# Mutations in a nanobody designed against a putative sterol carrier protein

The target was a putative sterol carrier protein from Clostridia.

Target sequence: MFTLEETVEKLKENISAPPGMEATTATYQFILEGDGGGNYILKFQDGRGSIEQGTAENPDVTITMQVSDFIDLVSGKLNAITAFMTGKLTISGDFNLALKLQSLL

Starting nanobody, numbered sequentially along the chain: QVQLQESGGGLVQAGGSLRLSCTTSGLTSSIRLMSWFRQAPGEEREFVGAILWSDGWTDYADSVKGRFTISRDNAKNTFYLQMNSLKTEDTAVYYCAAVVRRSRYVPEYDTYWGQGTQVTVSS

Here is the predicted structure of the unmutated complex.
């Protein structure tokens, strides 16, 4: 199983906008709860993605979930729509951007 | 309130096809996402696919991608799952589900589930 640190490093290596979403400009605030958690900012701009620790001033969407669920989400073990519908993922802000996260990871 | 009723399940041989329907009623204009899930005995409910109502964006589980297709007929308030190239591991109870916006004035959502329809794929 990956740690949060390993998960973030893997994501940094592989973040890119999928085909058809190259013009996406979006800021996702992740609030990761539980042991080893923290706040992370995932940004997409001009077909490029980045992730860094911190709290955004004006995110397009805020996603709250447990660290373990986030690790599963990024590793492909957990689907974003499943996470939302089963209560593992809470959305504040742009609903469509949150659910389309599945395509960005 | 939204009510969901699945139909179209049954017994089919591996390699065959089946089309499931989910008829929606009630406050259907507030639906924002429709999805299909499935559950095999002794397992957790598994995501199959979904469609966003706003623009028709779809997503599918890797295990069904290329074989299953979601579509809708708004005139009939019906949501479909076309299942092709069926495998024995597709055997499960299939559930449709809807995410419904509670009010145009607040961004709160409710999730509604159907009662399920059995799909059995024989070798």
């Amino acid at each position: 199983m990956f740690t949060l640190e390993e998960t973030v490093e893997k994501l940094k290596e592989n973040i890119s906008a999928p085909p058809g979403m190259e013009a996406t400009t979006a800021t996702y605030q992740f609030i990761l709860e539980g042991d080893g958690g923290g706040n992370y900012i995932l940004k997409f701009q001009d077909g490029r993605g980045s992730i860094e620790q911190g709290t955004a001033e004006n995110p397009d969407v805020t996603i709250t979930m447990q660290v373990s669920d986030f690790i599963d989400l990024v590793s492909g073990k957990l689907n974003a729509i499943t996470a939302f519908m089963t209560g593992k993922l809470t959305i504040s802000g742009d609903f469509n951007l949150a659910l389309k996260l599945q395509s960005l990871l | 309130q939204v009510q969901l009723q699945e139909s179209g399940g049954g017994l089919v041989q591996a390699g065959g096809s089946l089309r499931l329907s989910c008829t929606t009623s009630g406050l259907t204009s507030s639906i924002r996402l429709m999805s299909w899930f499935r559950q095999a005995p002794g397992e957790e409910r598994e995501f199959v696919g979904a469609i966003l109502w706003s623009d028709g964006w779809t997503d599918y589980a890797d295990s069904v991608k290329g074989r299953f297709t979601i579509s809708r007929d708004n005139a009939k308030n019906t949501f479909y799952l076309q299942m092709n190239s069926l495998k024995t591991e597709d055997t499960a109870v299939y559930y449709c589900a809807a995410v419904v916006r509670r009010s145009r004035y607040v961004p709160e959502y409710d999730t509604y589930w159907g009662q399920g329809t059995q799909v059995t794929v024989s070798s």

All structures and binding effects described here were predicted by computation rather than measured.

1. V99I, in the binder's CDR3, left the prediction about level with the starting design, which remained the reference, the best design so far. Valine and isoleucine both packed against target F84, M85 and F95. This hydrophobic patch accepted the extra carbon but offered it no new partner.

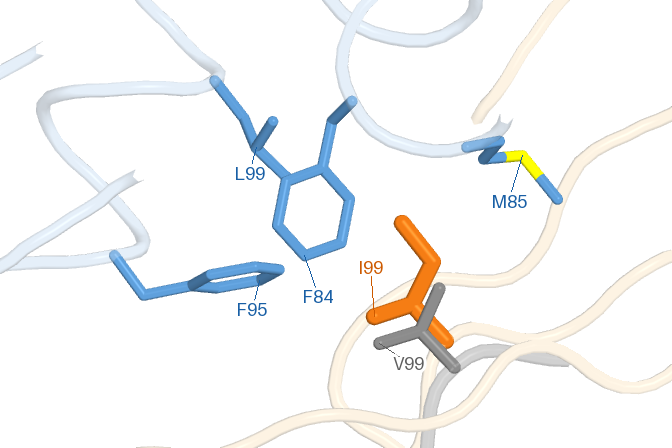
V99I near target F84, M85, F95 and L99, with the old side chain gray, the new one orange and target residues blue. Here and below, any dashes link polar atoms that lie close in one sampled model; the text counts only contacts that most of the models share.

2. S35H, in CDR1, made the modelled interaction much weaker. The serine had only grazed target M85. Histidine packed against it, while binder V99 lost its own M85 contact and binder L33 gained target F95. The ring probably crowded a space better suited to a small residue.

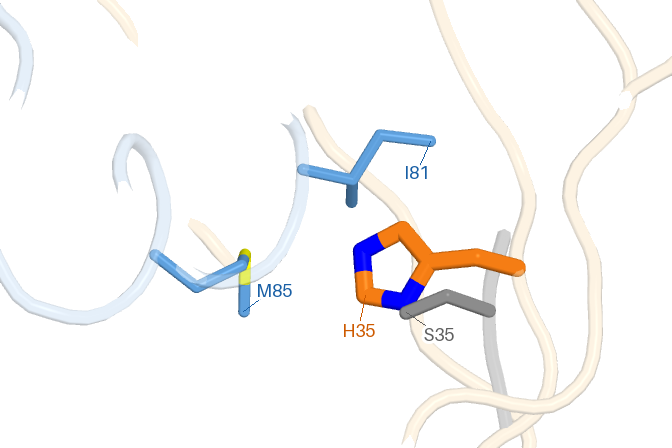
S35H with target I81 and M85.

3. Y109I, in CDR3, made little difference to the prediction. Tyrosine had rested against target F84 and F95, whereas isoleucine reached only F84. In this design, the aromatic contact with F95 appeared dispensable.

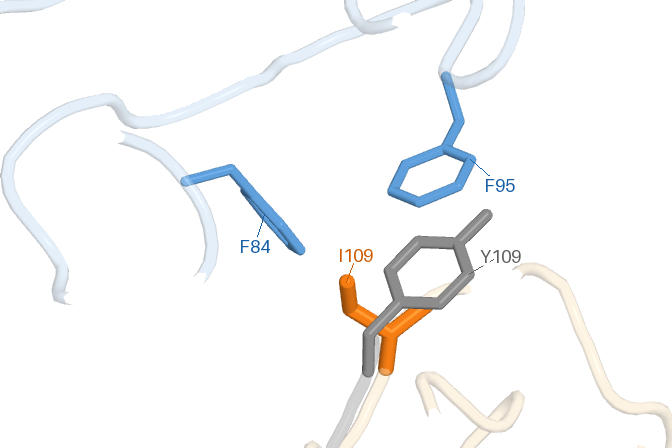
Y109I beside target F84 and F95.

4. L33Y in CDR1 and L52D in CDR2 together came out far behind in the prediction. Y33 kept leucine's contact with target L99, added F95 and hydrogen-bonded to N96. D52 gave up leucine's packing on target N96 and K100. Binder R32 replaced S54 as a hydrogen-bond partner of N96, and binder W57 lost target L99. Either the bulkier ring or the new charge could have been responsible.

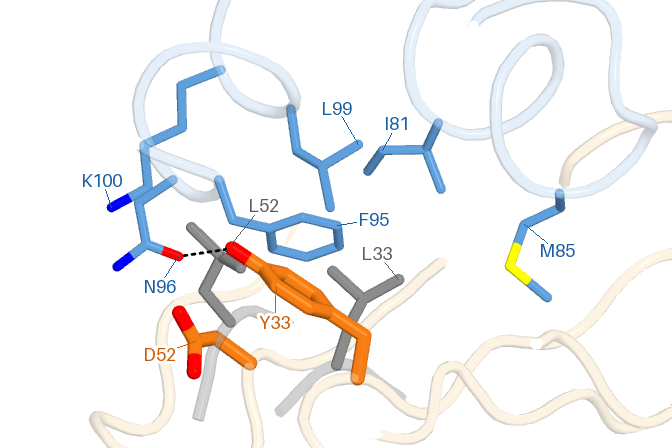
L33Y and L52D with target residues including F95, N96, L99 and K100.

5. With S54G, in CDR2, the modelled interaction stayed about as strong. Removing the hydroxyl removed a hydrogen bond to target N96, while binder L52 picked up target L99. The bond may have been worth little, as is common where water competes, or the new packing may have compensated.

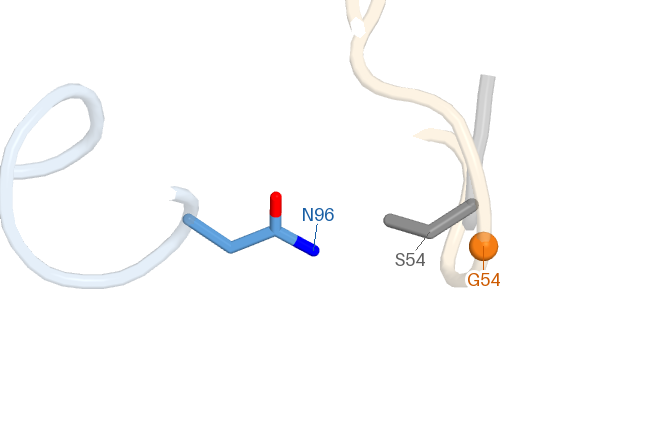
S54G next to target N96.

6. S35K, in CDR1, fell far behind in the prediction. The complex could not be modelled with confidence, so no new contacts could be interpreted. Taken with S35H, it suggested that the space beside target M85 tolerated large, polar side chains poorly.

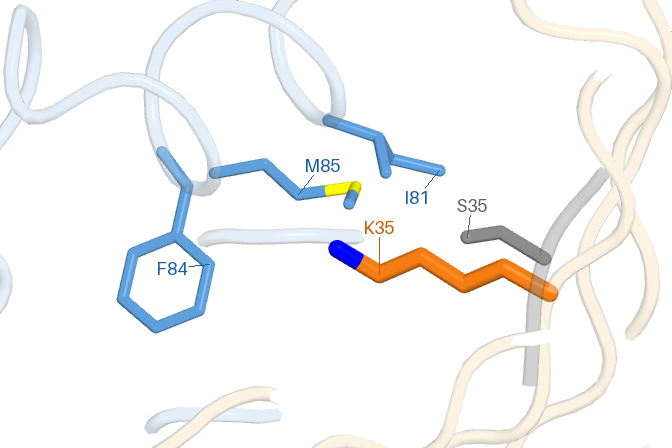
S35K with target I81, F84 and M85.

7. D55E in CDR2, combined with V99D in CDR3, finished about even in the prediction. Position 55 traded a salt bridge with target K100 for a hydrogen bond to N96. D99 kept target F84 but lost M85 and F95, nonpolar partners ill suited to a carboxylate. Binder L33 moved from target L99 to F84, and binder L52 from N96 and K100 to F95 and L99. The starting design was still the reference.

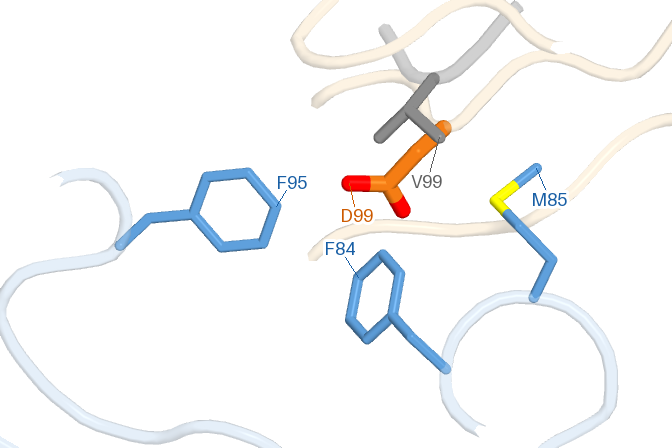
V99D near target F84, M85 and F95.

8. D55E alone came out ahead in the prediction and became the reference. The salt bridge to target K100 disappeared, and glutamate only brushed N96. The benefit probably came from repacking nearby: binder L33 moved from target L99 to F95, binder L52 left N96 and K100 for L99, and framework residue F37 gained target I81. By comparison, V99D appeared to have cancelled this benefit in design 7.

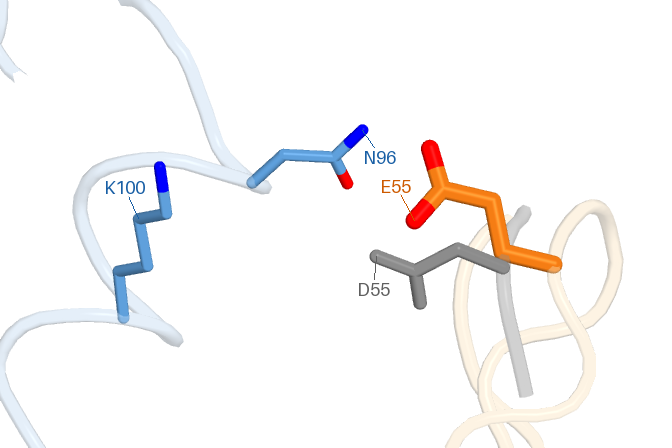
D55E with target N96 and K100.

9. Y109R, in CDR3, weakened the modelled interaction. In the new reference, Y109 packed against target I91 and F95 and hydrogen-bonded to the backbone of G93 and F95. Arginine found no lasting contact, and the binder shifted. Its L33 and L52 regained their original partners, but F37 lost target I81, and its D59 and P107 lost hydrogen bonds to target Q102 and G93, respectively. The tyrosine seemed to have acquired an anchoring role that it lacked at the start.

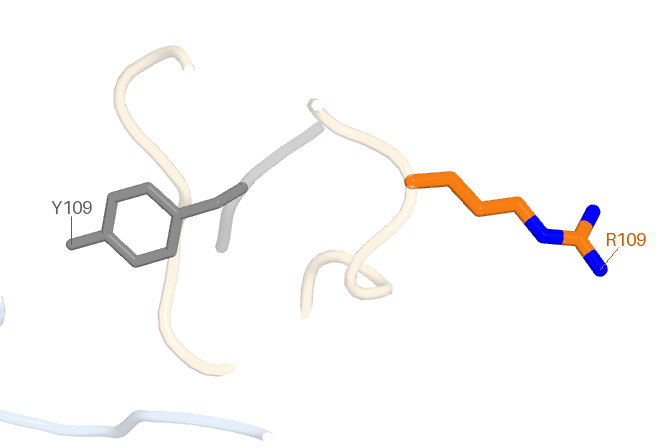
Y109R, with the old binder laid onto the new pose.

10. Y112V, in CDR3, had no appreciable effect on the prediction and was not kept. Both side chains merely skimmed target M85, suggesting a peripheral position. Binder W57 gained target I81 and binder Y109 gained F84, without an evident net benefit.

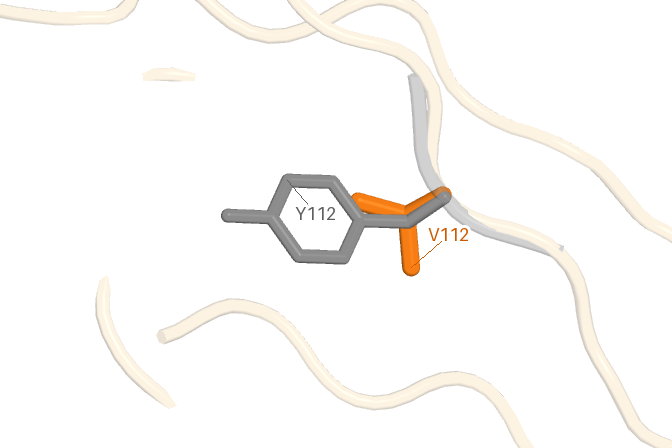
Y112V on the binder.

11. A98K, also in CDR3, ran level with the reference in the prediction and did not replace it. Lysine, like alanine, made only marginal contact with target M85. Its length and charge were presumably accommodated away from the interface.

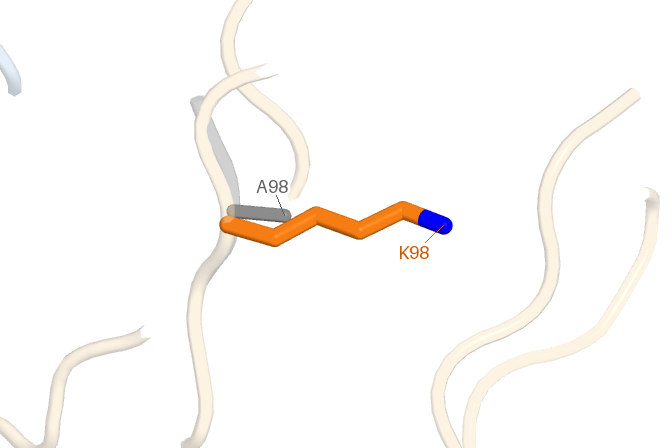
A98K on the binder.

12. T111Y, in CDR3, put the design behind in the prediction. Threonine and tyrosine both packed against target F84 and M85, so the contacts alone did not explain the loss. One possibility was that the larger ring fitted awkwardly against these helix residues.

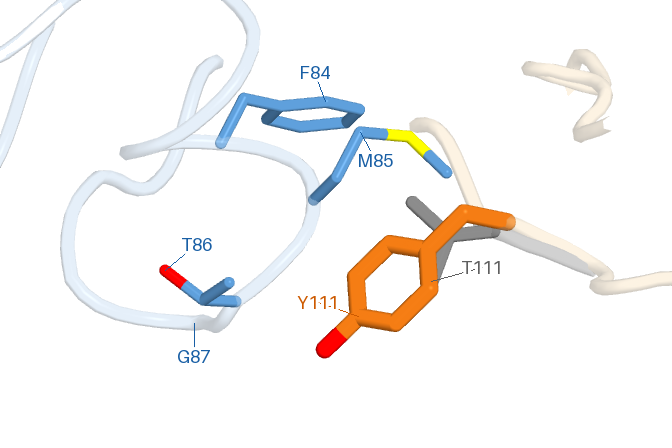
T111Y beside target F84, M85, T86 and G87.

13. With L52S in CDR2 and V99I in CDR3, the modelled interaction got stronger, and both mutations entered the reference. Serine gave up leucine's packing on target F95 and L99, while I99 added M85 to valine's F84 and F95. Binder W57, A97 and Y109 gained target I81, M85 and F84, respectively, although binder D59 lost its hydrogen bond to Q102. Less bulk in CDR2 may have let the binder settle onto the hydrophobic patch. V99I had been tested alone only in the starting design, so neither mutation could take sole credit.

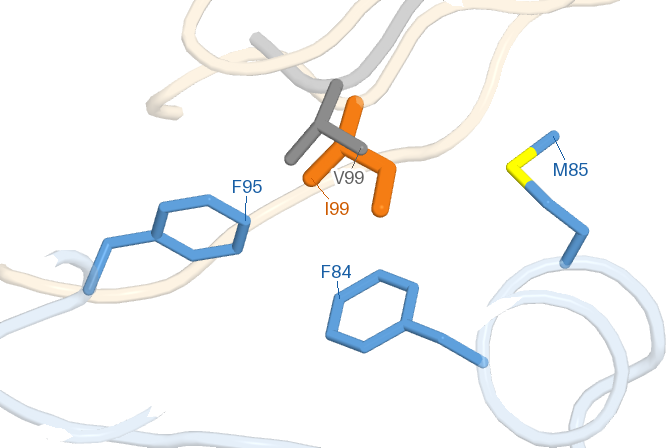
V99I with target F84, M85 and F95.

14. T111G, in CDR3, moved the design ahead in the prediction and was carried forward. Threonine's packing on target F84 and M85 dwindled to a light touch, and binder I99 lost M85. Fewer contacts would not by themselves explain a gain. Read alongside T111Y, the result suggested that this position benefited from extra room or from glycine's backbone freedom.

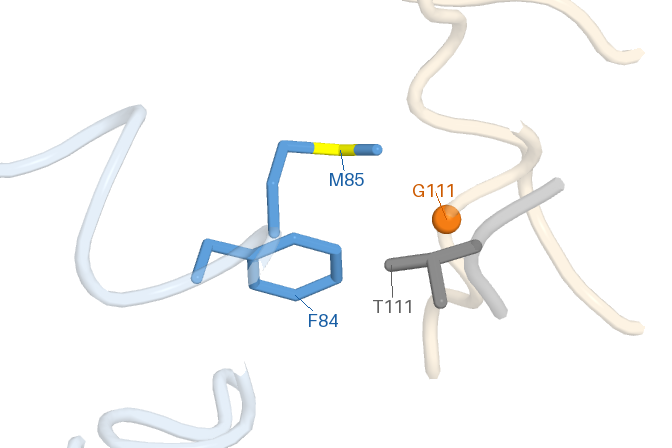
T111G next to target F84 and M85.

15. Y109L, in CDR3, left the modelled interaction much weaker. Leucine preserved the packing on target F84, I91 and F95 but lost the hydrogen bonds to the G93 and F95 backbone. Binder E55 also lost a hydrogen bond to target N96, while binder P107 gained contact with S92. Hydrophobic packing alone apparently could not replace tyrosine here. The tolerated Y109I had been made before those backbone bonds existed.

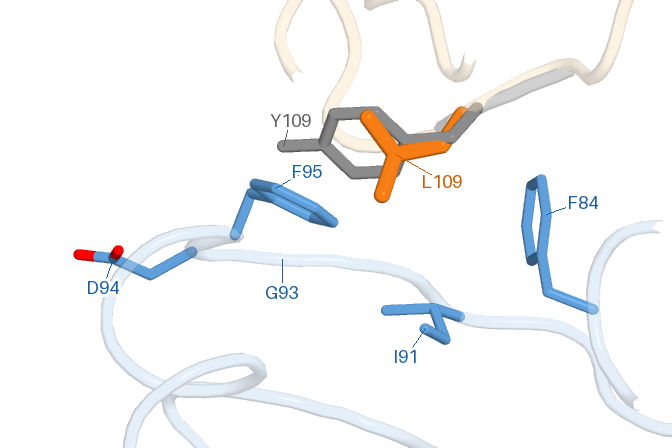
Y109L among target F84, I91, G93, D94 and F95.

16. After D59G, in CDR2, the prediction was essentially unchanged, and the reference stood. The aspartate was by then only just reaching target Q102, and glycine made no persistent contact. There was probably little left to lose.

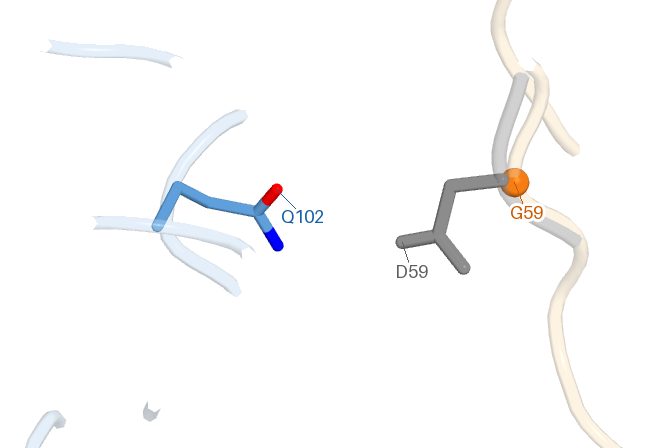
D59G near target Q102.

17. L33Y, in CDR1, came out far behind in the prediction on its own. Leucine had fitted against target I81, F95 and L99. Tyrosine kept the latter two and hydrogen-bonded to N96, but lost I81. Binder R32 also lost target F95, and binder S54 and E55 lost, respectively, a hydrogen bond and packing with N96. The larger side chain seemed to gain its bond at its neighbours' expense, and may have contributed to the loss in design 4.

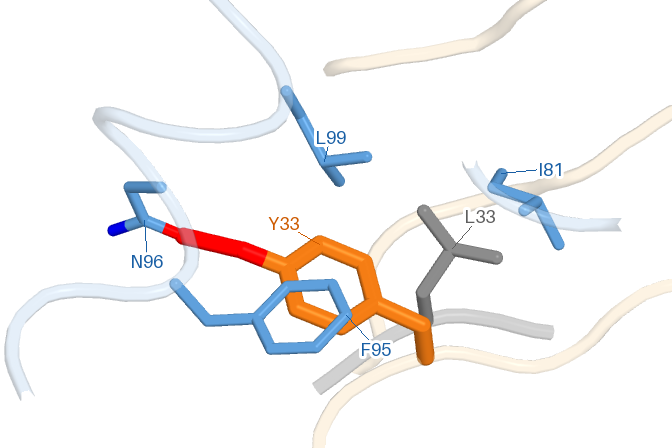
L33Y with target I81, F95, N96 and L99.

18. R32K, in CDR1, held the modelled interaction about steady and was not adopted. Both long, positively charged side chains packed against target F95, so arginine's guanidinium group seemed unnecessary. Binder S54 lost its hydrogen bond to target N96, again at little apparent cost.

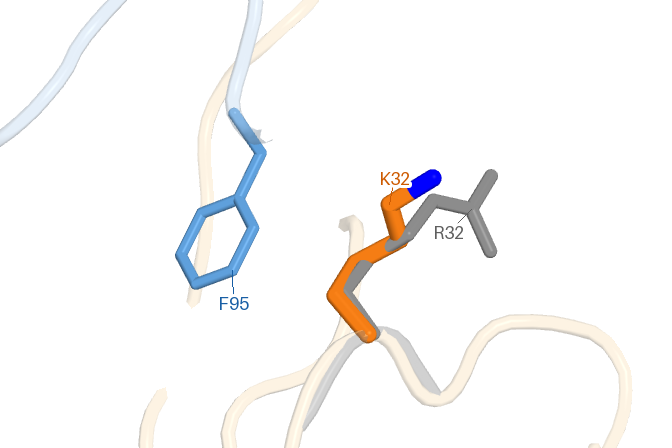
R32K beside target F95.

The best design overall was design 14, carrying L52S, D55E, V99I and T111G. It came out far ahead of the start in the prediction, and its interface was modelled with confidence.

Final sequence: QVQLQESGGGLVQAGGSLRLSCTTSGLTSSIRLMSWFRQAPGEEREFVGAISWSEGWTDYADSVKGRFTISRDNAKNTFYLQMNSLKTEDTAVYYCAAIVRRSRYVPEYDGYWGQGTQVTVSS

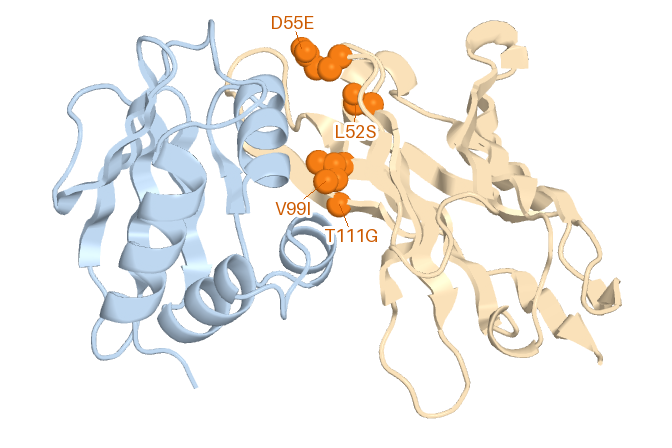
The final complex, with the target pale blue, the binder pale orange and side chains that differ from the start as orange spheres.

Against this target, the predictions favored nonpolar and aromatic cover for the helical surface formed by I81, F84, M85, F95 and L99. Binder L33, W57, A97 and I99 supplied it, together with framework residues F37, F47 and W113, while either arginine or lysine at position 32 could lie against target F95. Tyrosine was preferred at binder position 109 once it combined packing with hydrogen bonds to the target backbone, beside the backbone bond between binder P107 and target G93.

Elsewhere on the binder, the predictions favored valine or isoleucine at 99, glutamate at 55 near target N96, and small residues nearby: serine at 35, glycine at 111 and, in combination with I99, serine at 52. Positions 54, 59, 98 and 112 tolerated the mutations tried, and the salt bridge to target K100 was expendable. The predictions argued against histidine or lysine at 35, tyrosine at 33 or 111, replacing the hydrogen-bonded Y109 and, probably, a negative charge at 99.